# A minibinder against a bacterial glycerophosphodiester phosphodiesterase

Target sequence: MDHSSVTVRRHDTSSTRRGRATAGPSGHRDPVIIQSFETSNLRELDSMIDVPLAQLVDASGGPADLPGTTYASMLTPAGLAEVATYADGLGANKYVVIPRGATTPTAVVDDAHAEGLVVHVWTMRRENQFMDARFRRGTDPNAPGDLAAEVRVFLDAGVDGLFADHPDVAVRALASWLD

Starting binder sequence: MLLAMGDTLVFVDADGLVSAITLNDASDLSARPDGDDLILRFVTPDGPRVFRIDTRRNTVERLQ

Modelled complex:
């Protein structure tokens, strides 16, 4: 079964730095994004195409093409300014935005937005084992947790989109949040 | 992590399907028009990848 994800657009029509040259008669934004944990392939694509690009970042480690660079260093204001020279968004491990056990988000979303980067988080998964403790229901790691509450917390933190394994739940949480 | 490093992720926002193509150790990148489509090519350690991006329907199809 293929994985399905939900992008939530809270904010937004930011013109990407690539422009909105392709908004068609229907007014759709470009619904295709190309993403990578490395940097050089994104920089190369930036020179070749108008499709939106996102820099993926994990909670630890760094891009394989830049030994010595960590994702943490890319998430500083200076690092995000550099990402914004070649990308239109940031695809972040959700725990970069709200670490396990934390009740308040880091500055990452605000700092990315300050550089014109949209922020997507990954991955909203339904089962308790994939959630921080405050979202869990019961003790069975394979039983569903409170995914709607988790989605709402990340939307409140200002994320612009999210990948979810069960998009129906995420879409309903988005609809409720927008209401 | 592994899901984010797969080939194509499909997700839905309020306006419809959104697709993400993930580049993993990609080399030999090229992007060429084919009529109203864009053909994206690259090589990974697991072999070549060829995608057709339909810029009007905003869809992605993996060809290889």
């Amino acid at each position: 079964m293929d994985h399905s994800s939900v992008t939530v657009r809270r904010h937004d029509t930011s013109s990407t730095r690539r422009g909105r040259a392709t908004a068609g008669p229907s007014g759709h934004r470009d619904p295709v994004i190309i993403q990578s944990f490395e940097t050089s392939n994104l920089r190369e694509l930036d020179s070749m195409i108008d499709v939106p690009l996102a820099q993926l970042v994990d909670a630890s480690g760094g891009p394989a093409d830049l030994p010595g660079t960590t994702y943490a260093s890319m998430l500083t204001p200076a690092g995000l300014a550099e990402v914004a020279t070649y990308a239109d968004g940031l695809g972040a491990n959700k725990y970069v935005v709200i670490p396990r056990g934390a009740t308040t988000p880091t500055a990452v979303v605000d700092d990315a937005h300050a550089e014109g980067l949209v922020v997507h988080v990954w991955t909203m998964r339904r089962e308790n084992q994939f959630m921080d403790a405050r979202f869990r229901r019961g003790t069975d790691p394979n039983a569903p947790g409170d995914l709607a509450a988790e989605v709402r917390v990340f939307l409140d933190a200002g994320v612009d989109g999210l990948f979810a394994d069960h998009p129906d739940v995420a879409v309903r949480a988005l609809a409720s949040w927008l209401d | 992590m592994l899901l984010a490093m797969g080939d194509t992720l499909v997700f839905v926002d309020a306006d419809g399907l959104v697709s993400a193509i993930t580049l993993n150790d990609a080399s030999d990148l090229s992007a060429r028009p084919d009529g109203d489509d864009l053909i994206l090519r690259f090589v990974t350690p697991d072999g070549p990848r060829v995608f057709r991006i339909d810029t009007r329907r905003n869809t992605v199809e993996r060809l290889q």

The site on the phosphodiesterase centred on the strand from Ile33 to Ser36, flanked by Phe163 on one side and the helix bearing Asn41, Glu44 and Leu45 on the other. The starting binder paired its second strand with the target's through backbone hydrogen bonds from Ser19, Ile21 and Leu23.

All structures and outcomes here were computed, and none was confirmed by experiment. Each candidate was compared with the baseline, the best design up to that point.

## The paired strand and the surrounding loops

The first candidate carried L17E, in the binder's second strand, where Leu17 had no steady contact with the target. It underperformed in silico, and no reliable pose emerged. The contacts did not explain this, although a new negative charge may have been unwelcome near an acidic target.

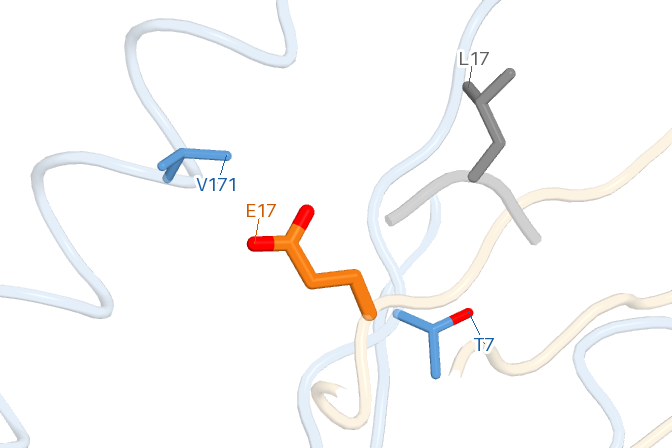
L17E is overlaid on the baseline pose with target Thr7 and Val171, with the old side chain gray, the new one orange and target residues blue. In every panel, a dashed line is a polar contact in that particular model; a bond that most other predictions lack is treated as absent in the text.

A31F enlarged a third-strand alanine that only grazed target Met48 and Ile49. The candidate was level with the baseline and was set aside. In a shifted pose, Phe31 packed against target Leu45, Met48 and Ile49, and binder Leu17 reached target Val6. Filling this hydrophobic patch brought no evident net benefit.

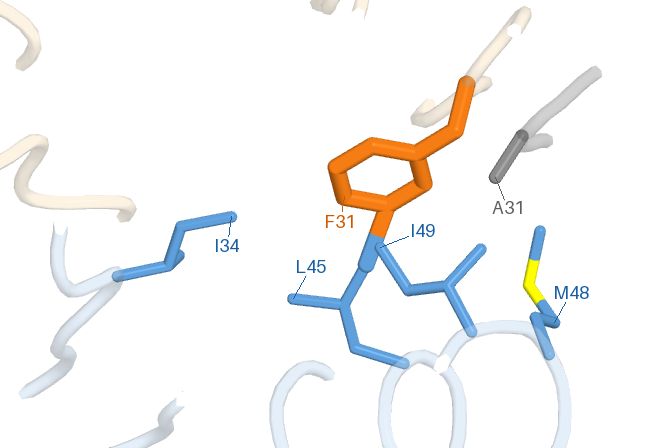
A31F is shown with target Ile34, Leu45, Met48 and Ile49.

A31I changed the same alanine, this time alongside L23D. Binder Leu23, just past the second strand, had packed against target Ile34, Ser36 and Asn41 and made backbone hydrogen bonds to Gln35 and Ser36. The pair underperformed in silico and could not be placed with confidence. Burying a carboxylate in place of a well-packed leucine was the likelier cause, but neither replacement was tested alone.

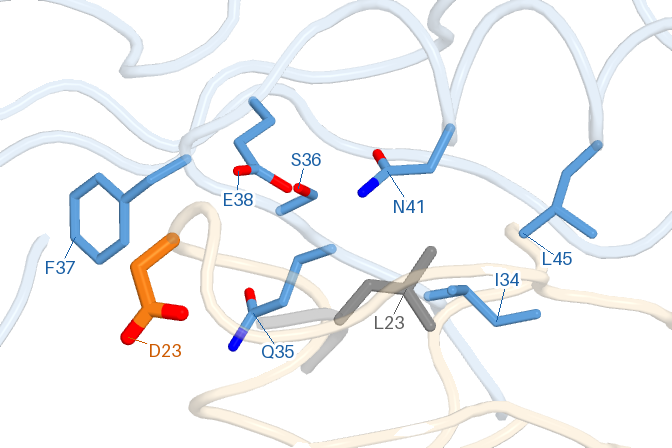
L23D is overlaid on the baseline pose among target Ile34, Gln35, Ser36 and Asn41.

L29Y altered a binder loop leucine that rested on target Asn41, Glu44 and Leu45. The result matched the baseline, so leucine stayed. The pose moved and Tyr29 packed only on Asn41, suggesting that a close fit to this helix was not critical.

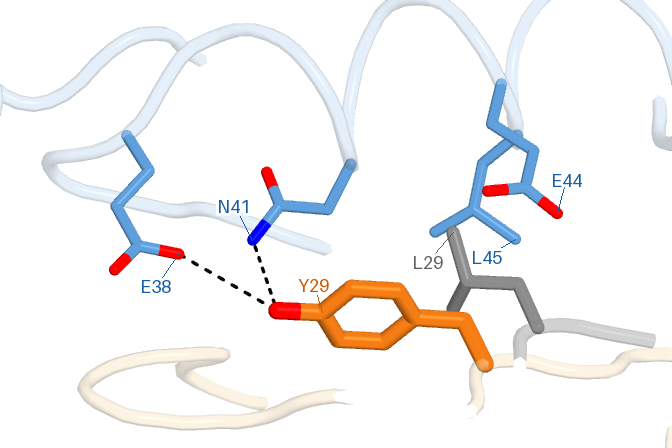
L29Y is shown beside target Asn41, Glu44 and Leu45.

M5D placed an acid in the binder's amino-terminal loop, where Met5 had no consistent partner. This candidate underperformed in silico, leaving the pose uncertain. No lost contact accounted for it, though aspartate was plausibly a poor match for the hydrophobic and acidic target residues nearby.

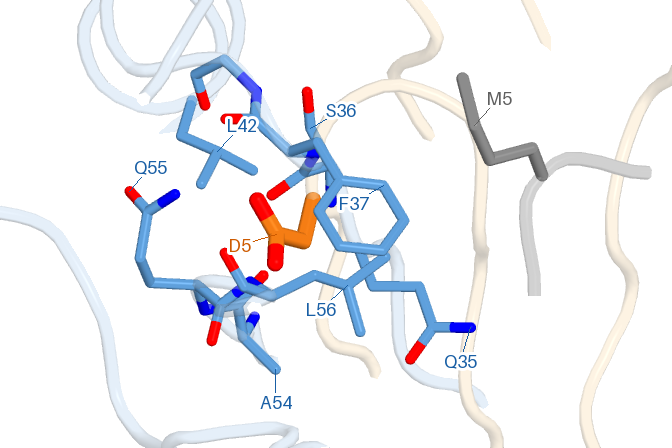
M5D is overlaid on the baseline pose near target Phe37, Glu38 and Leu56.

## Target Glu38 and the binder's amino-terminal half

D25Q changed a binder loop aspartate whose backbone hydrogen-bonded to target Glu38, with the two carboxylates lying close together. It outperformed the baseline in silico and was carried forward. Gln25 kept the hydrogen bond and packed on Glu38, so relief of charge repulsion was the probable reason. As the pose adjusted, binder Leu2 met target Trp122, Val18 met Ile33, and the Arg56 backbone bonded to Arg29.

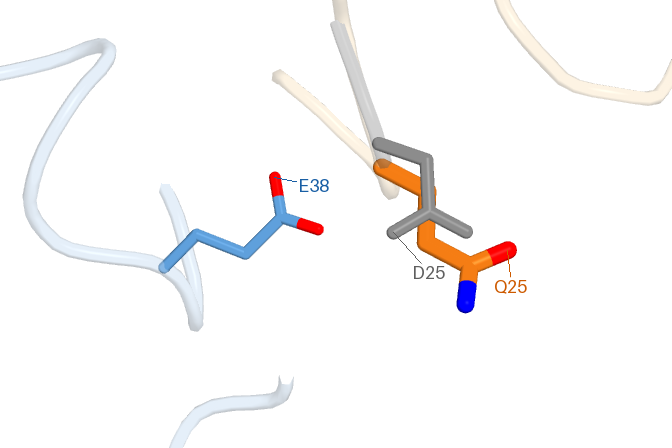
D25Q is shown next to target Glu38.

L2P and V10S came together. Binder Leu2 had packed on target Trp122, while Val10, in the first strand, had only brushed Ala164. The combination outperformed the baseline in silico, and both were retained. Pro2 had no steady contact, and Ser10 barely reached target Asp2. In the shifted pose, binder Leu3 gained target Leu56, while binder Met1 lost Phe37 and Met5 lost Trp122. These contacts offered no clear explanation, and the credit could not be divided.

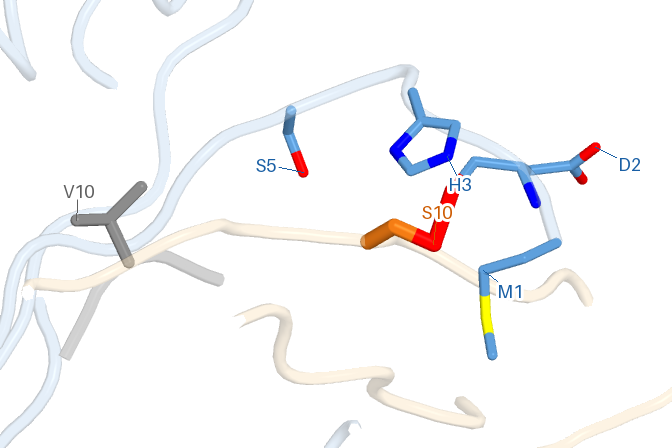
V10S is shown near target Asp2 and His3, with the earlier binder overlaid on the new pose.

The next candidate combined F11P and S19R. Binder Phe11, in the first strand, had packed on target Phe163, and Ser19 had paired its backbone with Pro31 and Ile33. In silico, the candidate underperformed. The pose shifted and Arg19 preserved both backbone bonds, but Pro11 lost steady contact with the target. Proline removed an aromatic ring and an amide hydrogen useful to a strand, making it the stronger suspect, although Arg19 may have contributed.

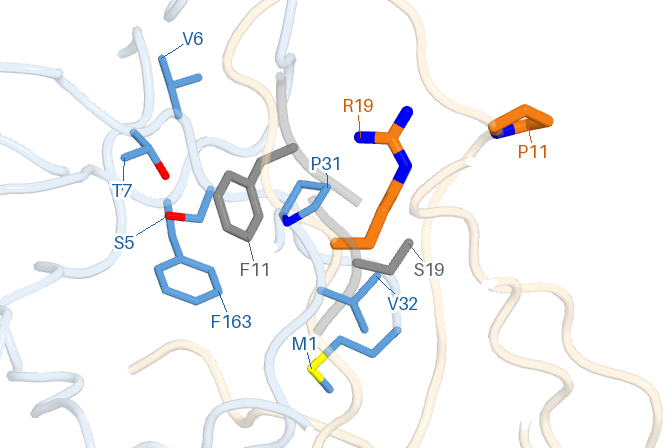
S19R and F11P are shown with target Pro31, Val32 and Phe163.

M1R replaced the binder's first residue, which lightly touched target Thr123 and Arg125. The outcome was essentially unchanged, and methionine remained. Arg1 merely skimmed target Trp122 and Thr123, as might be expected of a mobile terminus. Packing of binder Gln25 on Glu38 and Ile53 on Val32 brought no net gain.

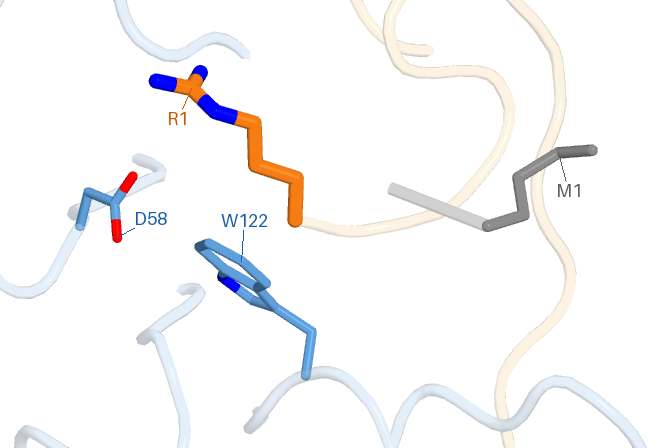
M1R is shown near target Asp58 and Trp122, with the earlier binder overlaid on the new pose.

## Around the target loop from His28 to Val32

V18G removed a second-strand side chain that packed on target Pro31. The candidate outperformed the baseline in silico and took its place. Gly18 barely touched target Asp30 and Pro31, but the binder resettled, bringing its Leu17 onto target Val171, Leu40 onto Ile34 and Ile53 onto Val32. Glycine usually destabilizes a strand, yet here the lost bulk or added flexibility may have allowed a better overall fit.

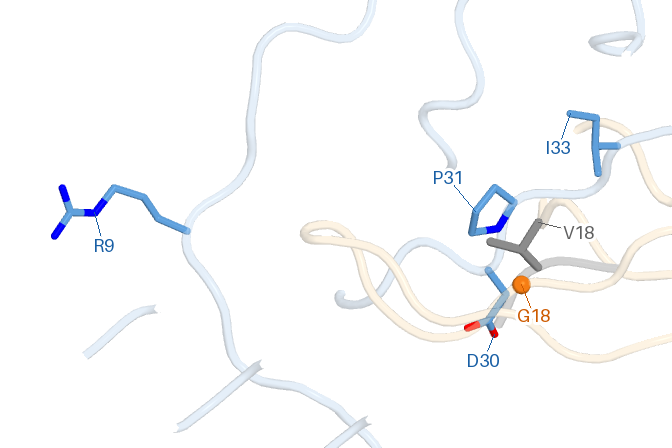
V18G is shown with target Asp30, Pro31 and Ile33.

D15R reversed a charge in the turn between the binder's first two strands, where Asp15 made glancing contact with target Arg29. It outperformed the baseline in silico and was adopted. Arg15 packed on target Pro31, while binder Leu40 and Ile53 lost their recent contacts. No salt bridge appeared at this stage, so the gain may have come from the longer side chain's packing or from less negative charge near target Asp30.

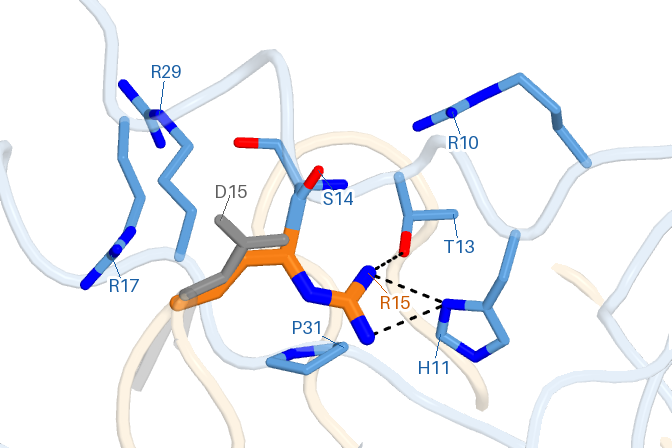
D15R is shown with target Arg17, Arg29 and Pro31.

L29V shortened the binder leucine lying against target Asn41, Glu44 and Leu45. The candidate performed on a par with the baseline and was not kept. Val29 retained only Leu45, while binder Leu40 picked up target Ile34 and Leu45, perhaps in compensation. Position 29 had thus tolerated both a larger and a smaller side chain.

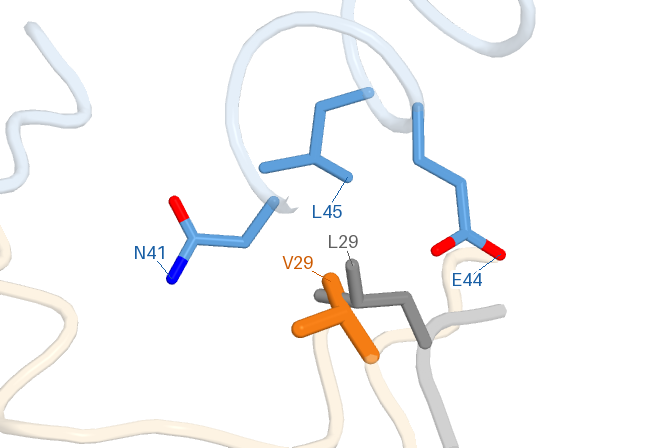
L29V is shown beside target Asn41, Glu44 and Leu45.

R56H changed a binder loop arginine that by then only grazed target Arg29. The replacement underperformed in silico. His56 had no steady partner, and binder Leu23 lost its packing on target Ser36, although Asn24 gained packing and a hydrogen bond with Phe37. The cause was unclear, and may have involved the loop's shape or the lost positive charge.

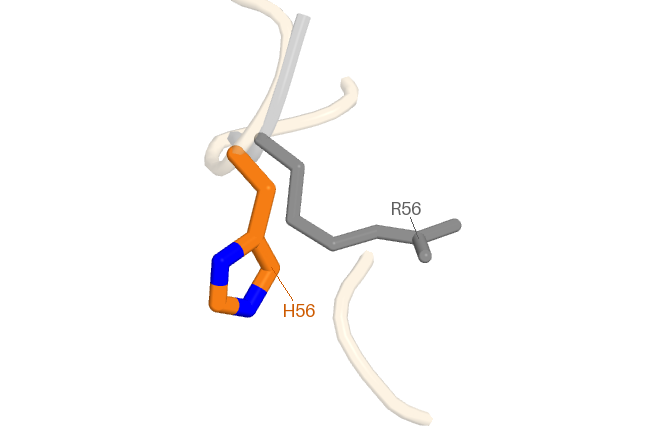
R56H is shown with no target residue close enough to draw.

D13T neutralized a first-strand aspartate in marginal contact with target Pro31, Asp160, Gly161 and Leu174. This candidate outperformed the baseline in silico and succeeded it. Thr13 packed against target Asp30 and hydrogen-bonded to it. Binder Phe11 also packed on Asp30, Leu17 paired backbones with it, and Ser19 bonded to target Arg29. In exchange, binder Val12 left target Leu174, and both the Arg15 packing and the Ser19 backbone bond to Pro31 disappeared. Trading an acid for a hydroxyl probably let Asp30 settle against the binder.

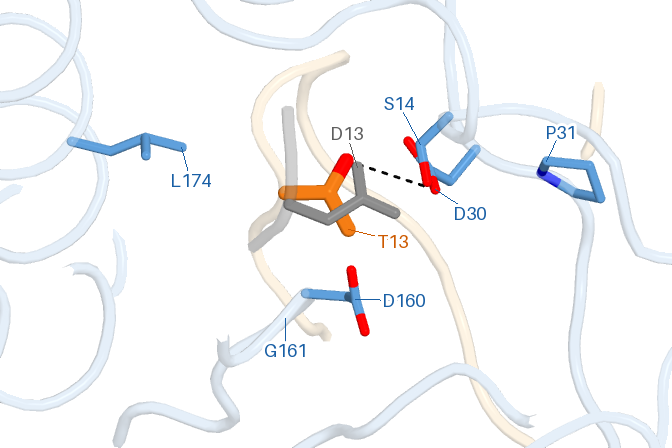
D13T is shown with target Asp30, Pro31, Asp160 and Leu174.

## The amino-terminal loop and the first strand

M1R was tried again on this baseline, in which binder Met1 barely reached target Trp122. It made no appreciable difference and was dropped. Arg1 did form a salt bridge with target Asp58, but an ion pair at a flexible chain end was probably worth little.

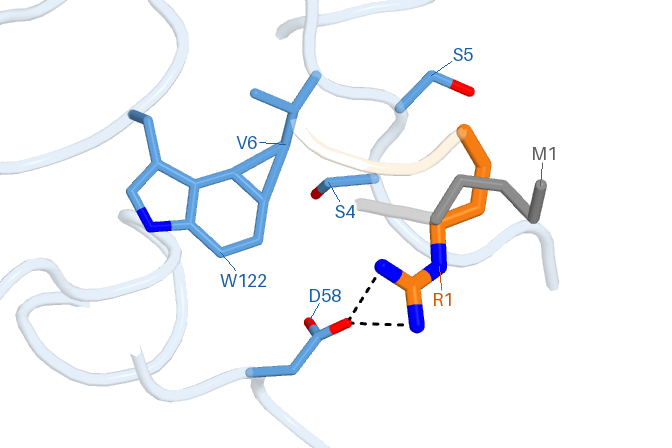
M1R is shown with target Asp58 and Trp122, with the earlier binder overlaid on the new pose.

L3G was paired with S10V, which restored the original valine. Binder Leu3 had packed on target Leu56 and Trp122, and Ser10 had lightly touched Phe163 and Ala164. The candidate tied with the baseline, and neither replacement was kept. Gly3 had no steady contact, whereas Val10 packed on target Pro167 and binder Pro2 moved onto Leu56. Gains and losses may have cancelled.

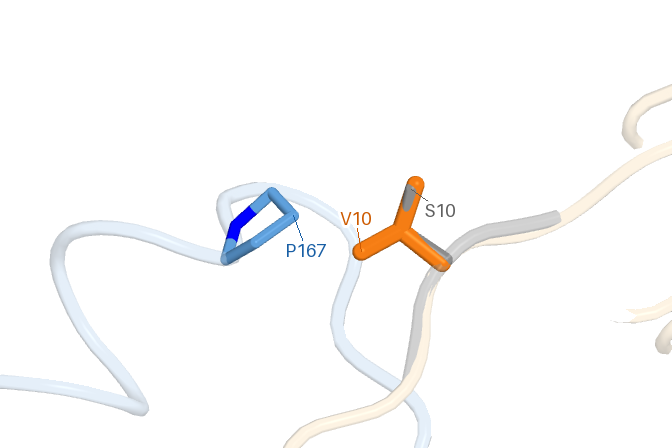
S10V is shown next to target Pro167.

G6Q added a side chain to the amino-terminal loop, where binder Gly6 had no regular target contact. It outperformed the baseline in silico and was retained. Gln6 made no steady contact either, but binder Leu3 now packed on target Tyr71, and Met5 on Leu56 and Trp122. The effect was probably indirect, with the loss of a flexible glycine steadying the loop.

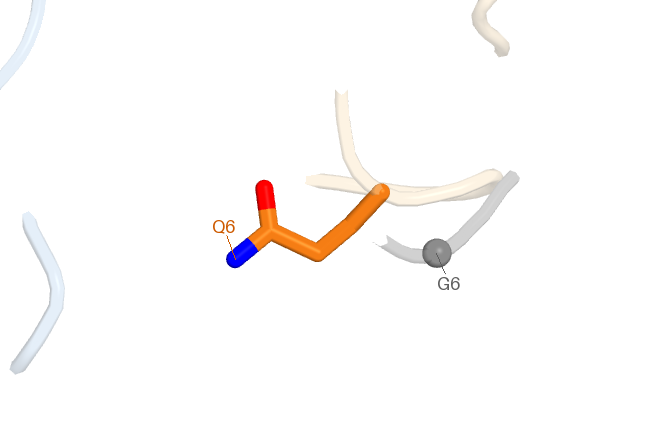
G6Q is shown with no target residue close enough to draw.

## The interface as a whole

That last candidate was the best overall. Carrying L2P, G6Q, V10S, D13T, D15R, V18G and D25Q, it outperformed the starting binder in silico by a wide margin, and its interface was predicted with confidence.

Final binder sequence: MPLAMQDTLSFVTARGLGSAITLNQASDLSARPDGDDLILRFVTPDGPRVFRIDTRRNTVERLQ

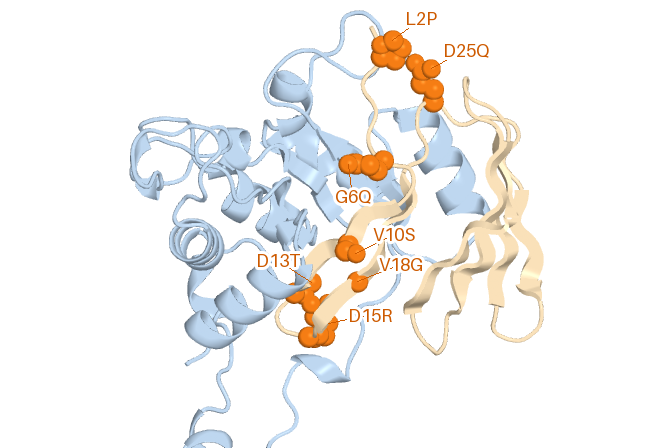
The final complex is shown with the target pale blue, the binder pale orange and the side chains that differ from the start as orange spheres.

The predictions favored a binder held by backbone pairing on two fronts: its Leu17, Ser19, Ile21 and Leu23 with target Asp30, Ile33 and Gln35, and its Ser10 and Val12 with target Ala164 and Leu162. Hydrophobic side chains covered this framework. Binder Phe11 lay against target Ile33, His120 and Phe163, and Leu23 against Ile34 and Leu45, while Leu3 and Met5 shared the patch formed by Phe37, Leu56, Tyr71 and Trp122.

Near the target's acids, the models preferred neutral or basic partners: glutamine at binder position 25 beside Glu38, and threonine at 13 and arginine at 15 beside Asp30, with which Arg15 ultimately formed a salt bridge. They also favored glycine at 18, glutamine over glycine at 6, and arginine over histidine at 56. Changes at positions 1 and 29, and extra bulk at 31, earned little. The predictions argued against acids at binder positions 5 and 17 and, less certainly because each came with a second replacement, against aspartate at 23 and proline at 11.